# Side-chain replacements in a minibinder against FliT

Target, flagellar protein FliT from the Cyanobacteriota/Melainabacteria group: MNEEIKNTYEKILELNFQINSLLNDFPPKENFDNFNENLQEFLDQKDIFIQKLISLKDSNEKEFKKIDLKEISEQVNNIEQENLKLIQEKKVYLSEELNKSNTAAKALSAYKFNKQNEPRIFDETD

Starting binder, 87 residues: MSRRRRIRKALEAFDKAKERAARAREFAKEIGSPEAYFFAVILLLLYADASSYILRYINDDDDDDDDDDDYVEELLKFLIIVFRAAR

Folding the sequences together gives this model.
């Protein structure tokens, strides 16, 4: 049990380093699909281990509190904070590039056409 | 109790972000335009933000609810900006 929890954190830490490496190589000069595929795959794997941690915590709350996870969770959080900083920078960069491009309106129109096949409401804010 | 409701909202946003990123990536492959790929990257980055927020919940059991509200609101604000810019 303790080893399973620690191994799950170590997998998340490894994926955080892989995501960090990918974010530092952004923007790719070419082949944005390859970048997107790798990022999506790392995030999907990370989601699996996060769901496993949630399940382990829900099932073993007292044991979770007993285990000394401070060091590994701090390592995970440190990389998380670095990745969040990079993500914010990349979101700003991409938003600015989309605002500059006249072809962004054409791509968005095609995207909205596909979205019409499913009820989605982004305007239900507030 | 209020923290539990915020975490549930974050889990729902996390699931939506994952689904939308996957759909946008498939759409970008179909269209092939750089702008469609940029849009897919933005949604993947939102997926990454939601993932990070959920992990903070797992790691932190304290009754500190100030910053958690700010994260959820920032995710929602960025999502609105992205979809406005894409309009």
């Amino acid at each position: 049990m303790n080893e399973e929890i620690k191994n799950t954190y170590e997998k998340i830490l490894e994926l955080n380093f892989q995501i960090n490496s990918l974010l530092n190589d952004f923007p790719p000069k070419e082949n944005f699909d390859n970048f997107n595929e790798n990022l999506q795959e790392f995030l999907d794997q990370k989601d699996i281990f996060i769901q496993k941690l949630i399940s382990l915590k829900d099932s073993n709350e007292k044991e979770f509190k007993k285990i000394d996870l401070k060091e590994i969770s701090e390592q995970v959080n440190n990389i998380e904070q670095e990745n969040l900083k990079l993500i914010q920078e990349k979101k700003v960069y991409l938003s600015e590039e989309l605002n500059k491009s006249n072809t962004a309106a054409k791509a968005l129109s095609a995207y909205k056409f596909n979205k019409q096949n499913e009820p989605r409401i982004f305007d239900e804010t507030d | 109790m209020s923290r539990r409701r915020r975490i549930r909202k974050a889990l729902e946003a996390f699931d939506k972000a994952k689904e939308r990123a996957a759909r946008a990536r498939e759409f970008a492959k179909e269209i092939g335009s750089p702008e469609a790929y940029f849009f897919a990257v933005i949604l993947l980055l939102l997926y990454a933000d939601a993932s990070s927020y959920i992990l903070r919940y797992i790691n932190d059991d304290d009754d500190d609810d100030d910053d958690d509200d700010d994260y959820v609101e920032e995710l929602l604000k960025f999502l609105i900006i992205v979809f406005r810019a894409a309009r």

The site is largely helical. The binder's second helix lies along target residues F32, L43, I87 and L94, while its first helix faces acidic ones, including D33, E37 and D47. All structures here are modeled, and every verdict on binding is a prediction drawn from them, not a measurement. Each design is compared with the incumbent, the best so far, initially the starting binder.

## E35D

E35D, in binder helix 2, performs on par with the incumbent in silico. Glutamate hydrogen-bonds to target S101 and touches T103 and A104; the shorter aspartate reaches only A104. The hydrogen bond appears dispensable, and E35 stays.

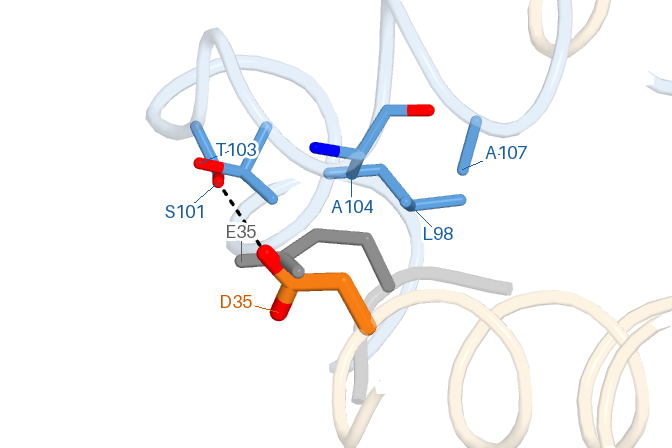
E35D near target S101, T103 and A104, with the old side chain gray, the new one orange and target residues blue. Dashes in these pictures mark polar contacts in a single prediction; the discussion ignores those that don't recur across predictions.

## R87K

Replacing the binder's terminal R87 with lysine makes no appreciable difference in silico. The pose shifts, but neither basic side chain holds a steady target contact. The incumbent stands.

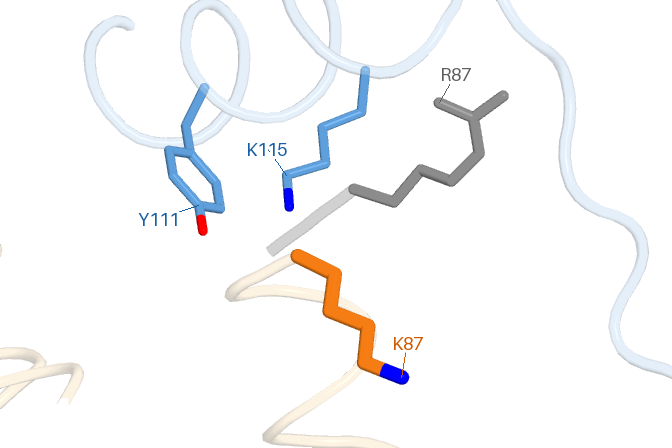
R87K near target Y111 and K115, with the old binder overlaid on the new pose.

## K18A

K18A, in helix 1, underperforms in silico. Lysine forms a salt bridge with target D47, whereas the alanine design has no reliable docked arrangement. Losing a long, positive side chain beside this acidic surface is the likely cost, and K18 is retained.

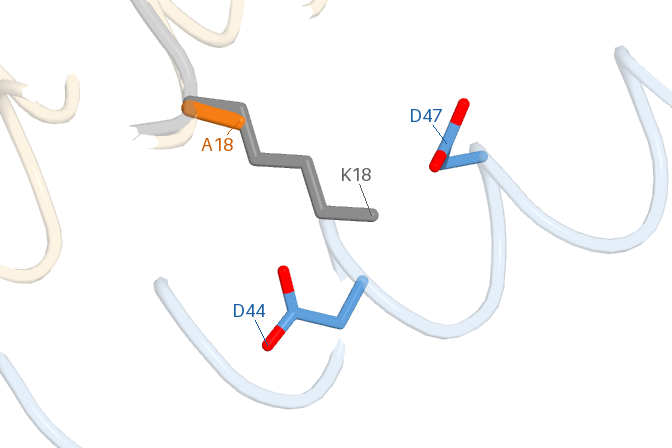
K18A near target D44 and D47.

## A48E

With A48E in helix 2, the design underperforms by a wide margin in silico and cannot be placed with confidence. Alanine sits against target L43, so glutamate probably forces bulk and charge into a tight, nonpolar spot. A48 stays.

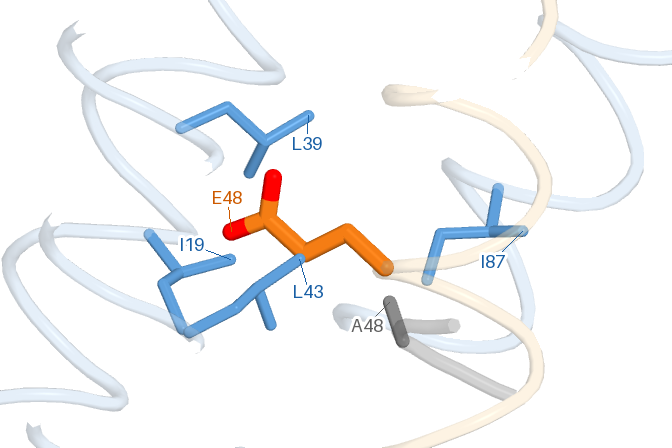
A48E, overlaid on the earlier pose, among target I19, L39, L43 and I87.

## F14N

F14N, in helix 1, outperforms the starting binder in silico. Phenylalanine merely rests against target D47, while asparagine hydrogen-bonds to it, plausibly a better match for a carboxylate. Binder I7 also gains contact with target I54, and binder I54 with target I50, though binder D15 now lies near the like-charged D47. This design becomes the incumbent.

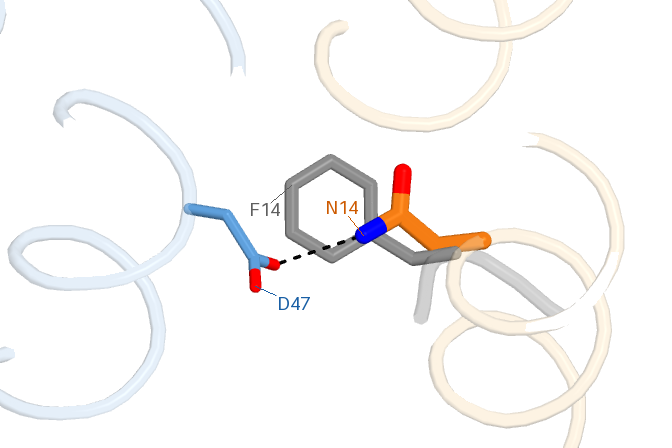
F14N beside target D47, with the old binder overlaid on the new pose.

## A85V

In helix 3, A85V ties with the incumbent in silico. The pose moves, yet neither alanine nor the larger valine engages the target steadily. The replacement is not kept.

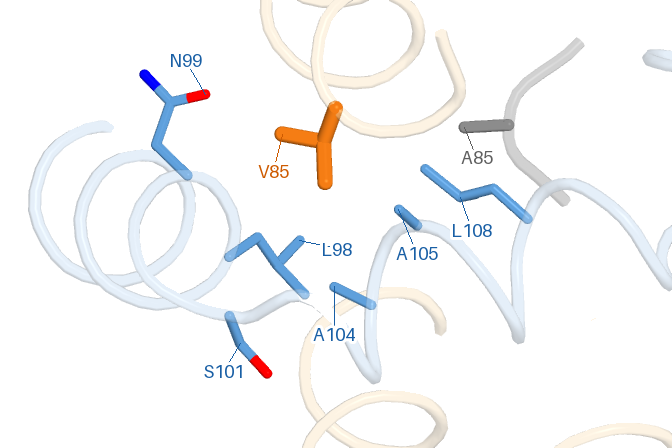
A85V near target L98, A104 and L108, with the old binder overlaid on the new pose.

## A85S

Serine at the same binder position also comes out level in silico. Again the pose shifts without a lasting contact there, suggesting that small polar and nonpolar residues serve equally well. A85 remains.

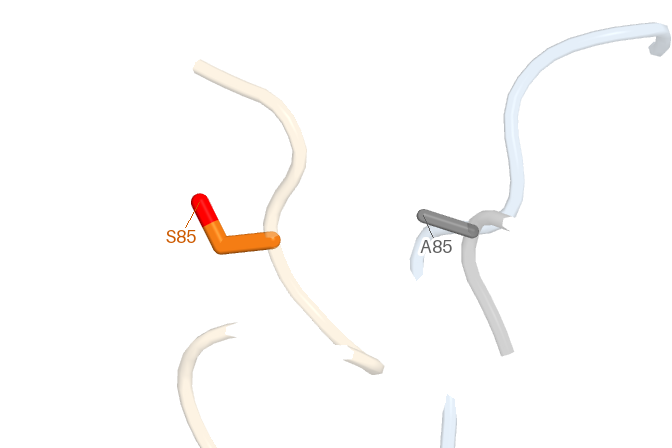
A85S, with the old binder overlaid on the new pose and no target residue close enough to draw.

## L45K

L45K, in helix 2, underperforms severely in silico. Leucine nestles against target I87, K90 and K91; with lysine, no dependable pose emerges. A positive charge probably suits neither the nonpolar packing nor the neighboring target lysines, so L45 stays.

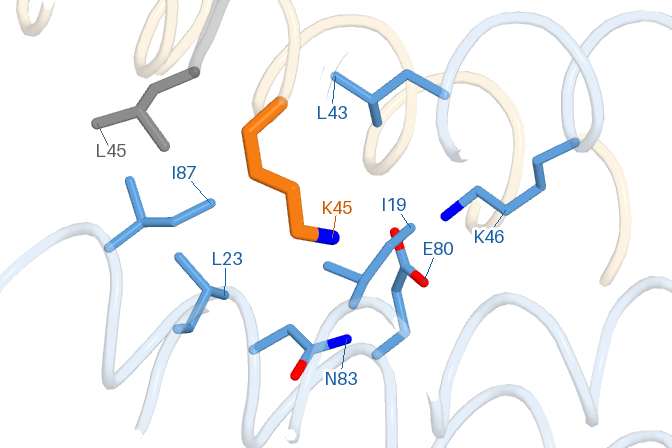
L45K near target L23, L43, K46 and I87.

## R25W

The design carrying R25W in helix 1 underperforms in silico. Arginine forms salt bridges with target D33 and E37, while tryptophan only leans on D33 and N36. Binder K29 and Y37 also lose touch with D33. A bulky, neutral ring seems a poor fit for this acidic patch, and R25 is kept.

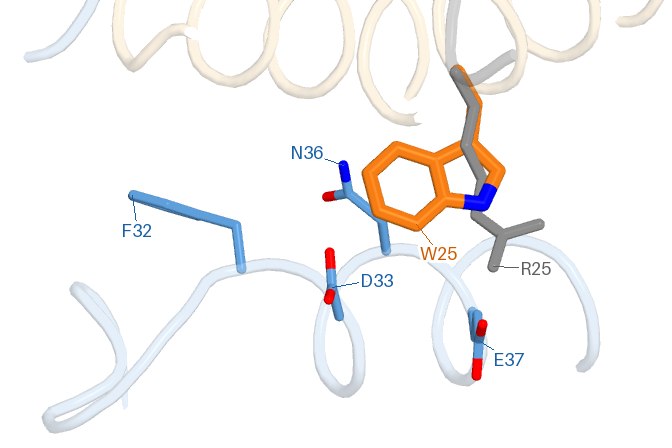
R25W near target F32, D33, N36 and E37.

## A48R

A48R heavily underperforms the incumbent in silico. Arginine keeps alanine's contact with target L43, reaches N83 and forms a salt bridge with E80, but it also approaches the positive K46. The pose shifts, and binder E35 loses target S101. Since both charges fare badly here, the position probably needs a small, uncharged residue. Alanine stays.

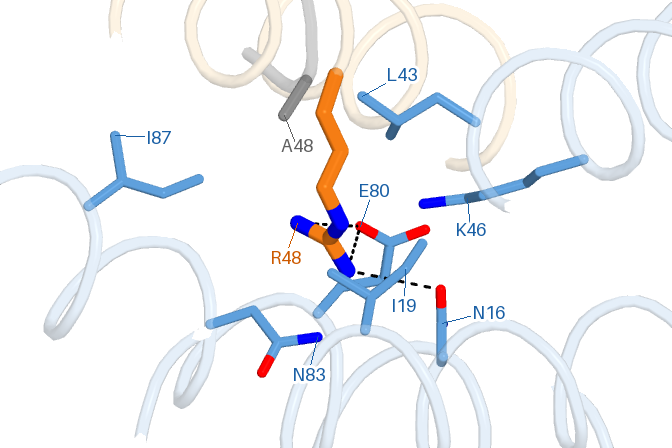
A48R among target L43, K46, E80 and N83.

## V82A

Trimming V82 to alanine in helix 3 leaves performance essentially unchanged in silico. Neither residue has a persistent target contact, and a new one between binder L46 and target K91 brings no evident gain. The incumbent holds.

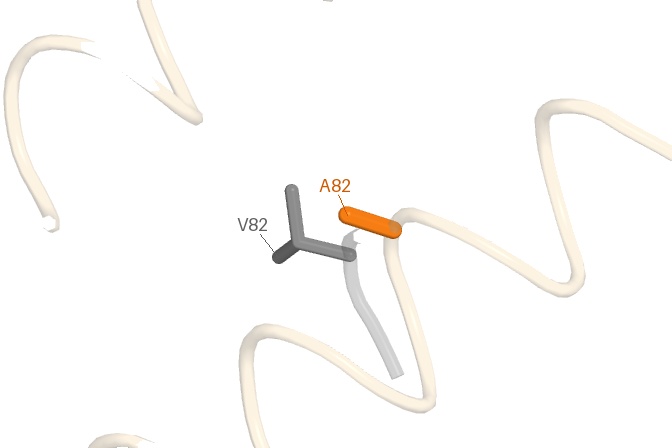
V82A, with the old binder overlaid on the new pose and no target residue within drawing range.

## K18R

K18R matches the incumbent in silico. In the incumbent's model, binder K18 now pairs with target D44, and arginine preserves that salt bridge. Either long, positive side chain appears adequate, and lysine remains.

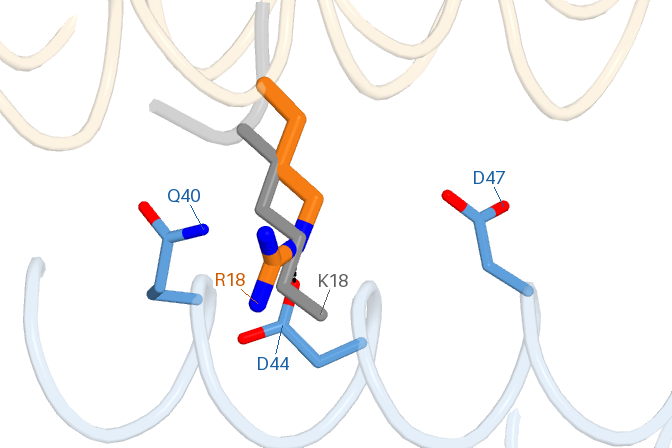
K18R near target Q40, D44 and D47.

## F78Y

F78Y, in helix 3, neither outperforms nor underperforms in silico. Both rings only graze target K91, so the added hydroxyl seems to have little to offer. It is not carried forward.

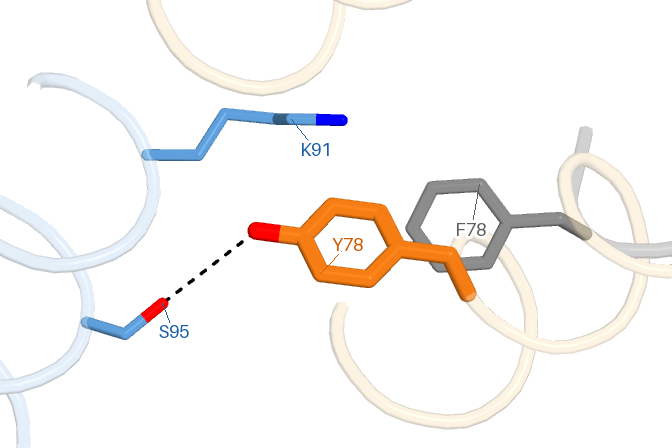
F78Y near target K91 and S95.

## K18H

Histidine at binder position 18 underperforms in silico. The salt bridge with target D44 becomes a hydrogen bond. Binder Y47 and S51 gain hydrogen bonds to target D47, but Y47 loses its bond to the backbone of target L43, and binder I7 leaves target I54. Histidine is shorter and mostly neutral, so together with alanine and arginine it points to a need for reach and positive charge. K18 stays.

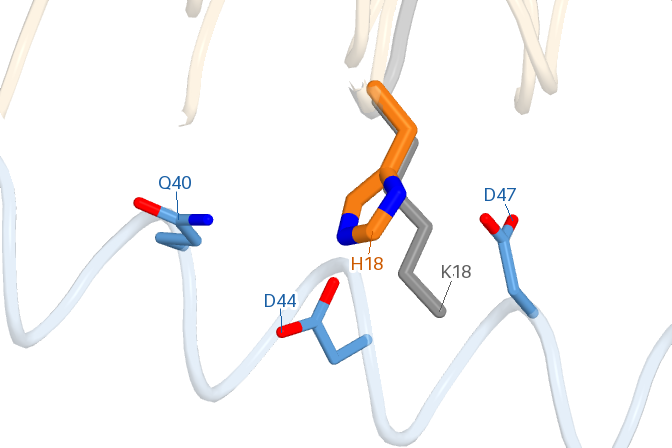
K18H beside target Q40, D44 and D47.

## D70R

Reversing a charge in helix 3 with D70R gives a draw in silico. Neither side chain keeps contact with the target, and the loss of packing between binder I7 and target I54 carries no clear penalty. The incumbent is unchanged.

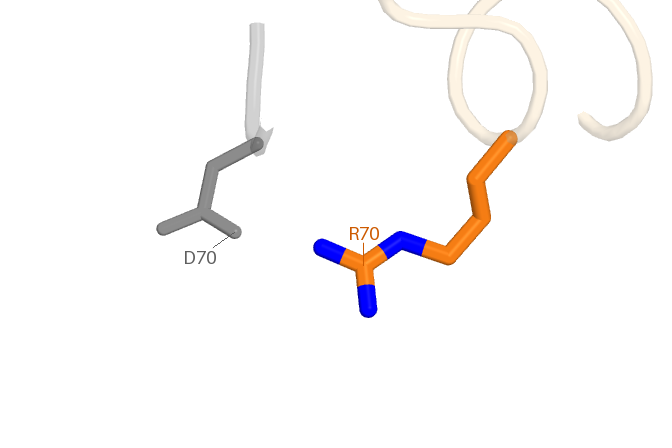
D70R, with the old binder overlaid on the new pose and no target residue near enough to show.

## F38K

F38K, in helix 2, outperforms the incumbent in silico. Phenylalanine lies against target F32, L94, E97 and L98. Lysine keeps the nonpolar contacts and adds a salt bridge with E97, likely because its hydrocarbon stem can cover the patch while its charged tip meets the acid at the edge. Elsewhere, binder L46 gains target K91 and binder K29 loses target D33. The new incumbent carries F14N and F38K.

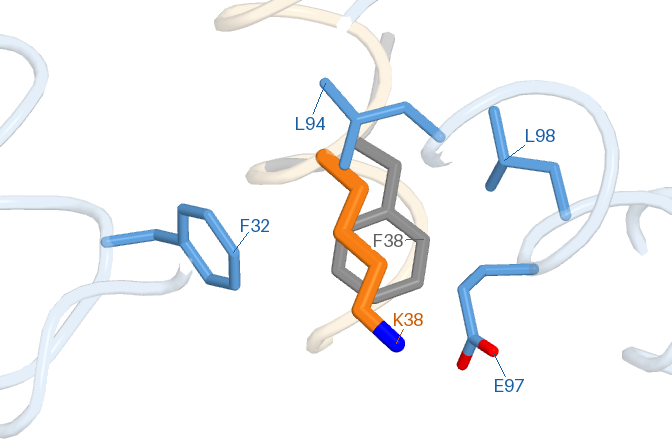
F38K among target F32, L94, E97 and L98.

## A22R

Adding A22R in helix 1 yields a design that outperforms in silico. Arginine, like alanine, only brushes target Q40, so its own contacts do not explain the gain. Binder A48 now also meets target I87, and binder R3 is no longer close to the like-charged target K57; either change might contribute. A22R joins the incumbent.

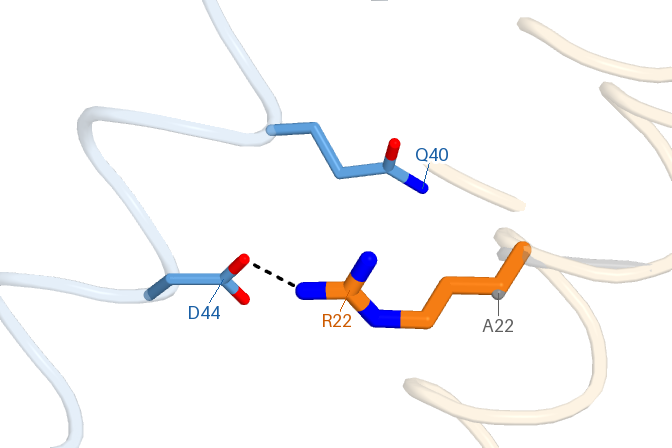
A22R near target Q40 and D44.

## Y37R

In silico, Y37R in helix 2 is about even with the incumbent. Tyrosine rests on target D33; arginine forms a salt bridge with it, touches N31 and makes a backbone hydrogen bond with N36. However, binder R25 loses its salt bridges with D33 and E37, and binder K18 switches from target D44 to D47. The gains and losses may cancel, and Y37 stays.

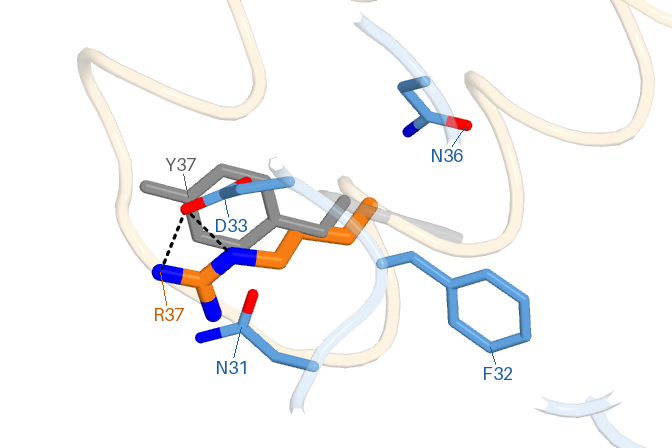
Y37R near target N31, F32, D33 and N36.

## The resulting design

The best design combines F14N, A22R and F38K. It far outperforms the starting binder in silico, with a confidently predicted interface.

Final sequence: MSRRRRIRKALEANDKAKERARRAREFAKEIGSPEAYKFAVILLLLYADASSYILRYINDDDDDDDDDDDYVEELLKFLIIVFRAAR

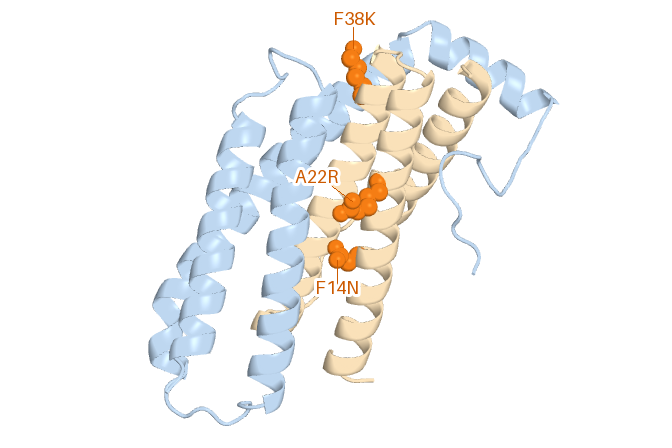
The final complex, with the target pale blue, the binder pale orange and side chains that differ from the start as orange spheres.

## What the predictions favor against FliT

Binder helix 2 carries the nonpolar core. The predictions favor leucine at position 45, against target I87, K90 and K91, and a small alanine at 48, against target L43 and I87. Binder V41, I42, L44, L55 and I58 extend this packing, and Y47, D49, S52 and N59 add polar contacts, though none of these was varied.

The target's acidic residues favor polar or positive partners on the binder: asparagine at 14 for D47, lysine or arginine at 18 for D44 or D47, arginine at 25 beside D33 and E37, and lysine at 38 for E97. Arginine at 22 is also favored, for less clear reasons. The replacements tried at binder positions 35, 37, 70, 78, 82, 85 and 87 make little difference.

The predictions argue against lysine at 45, long charged side chains at 48, short or neutral ones at 18 and tryptophan at 25. A new salt bridge looks most useful at the edge of a nonpolar patch, where it leaves the packing intact and does not take another binder residue's partner.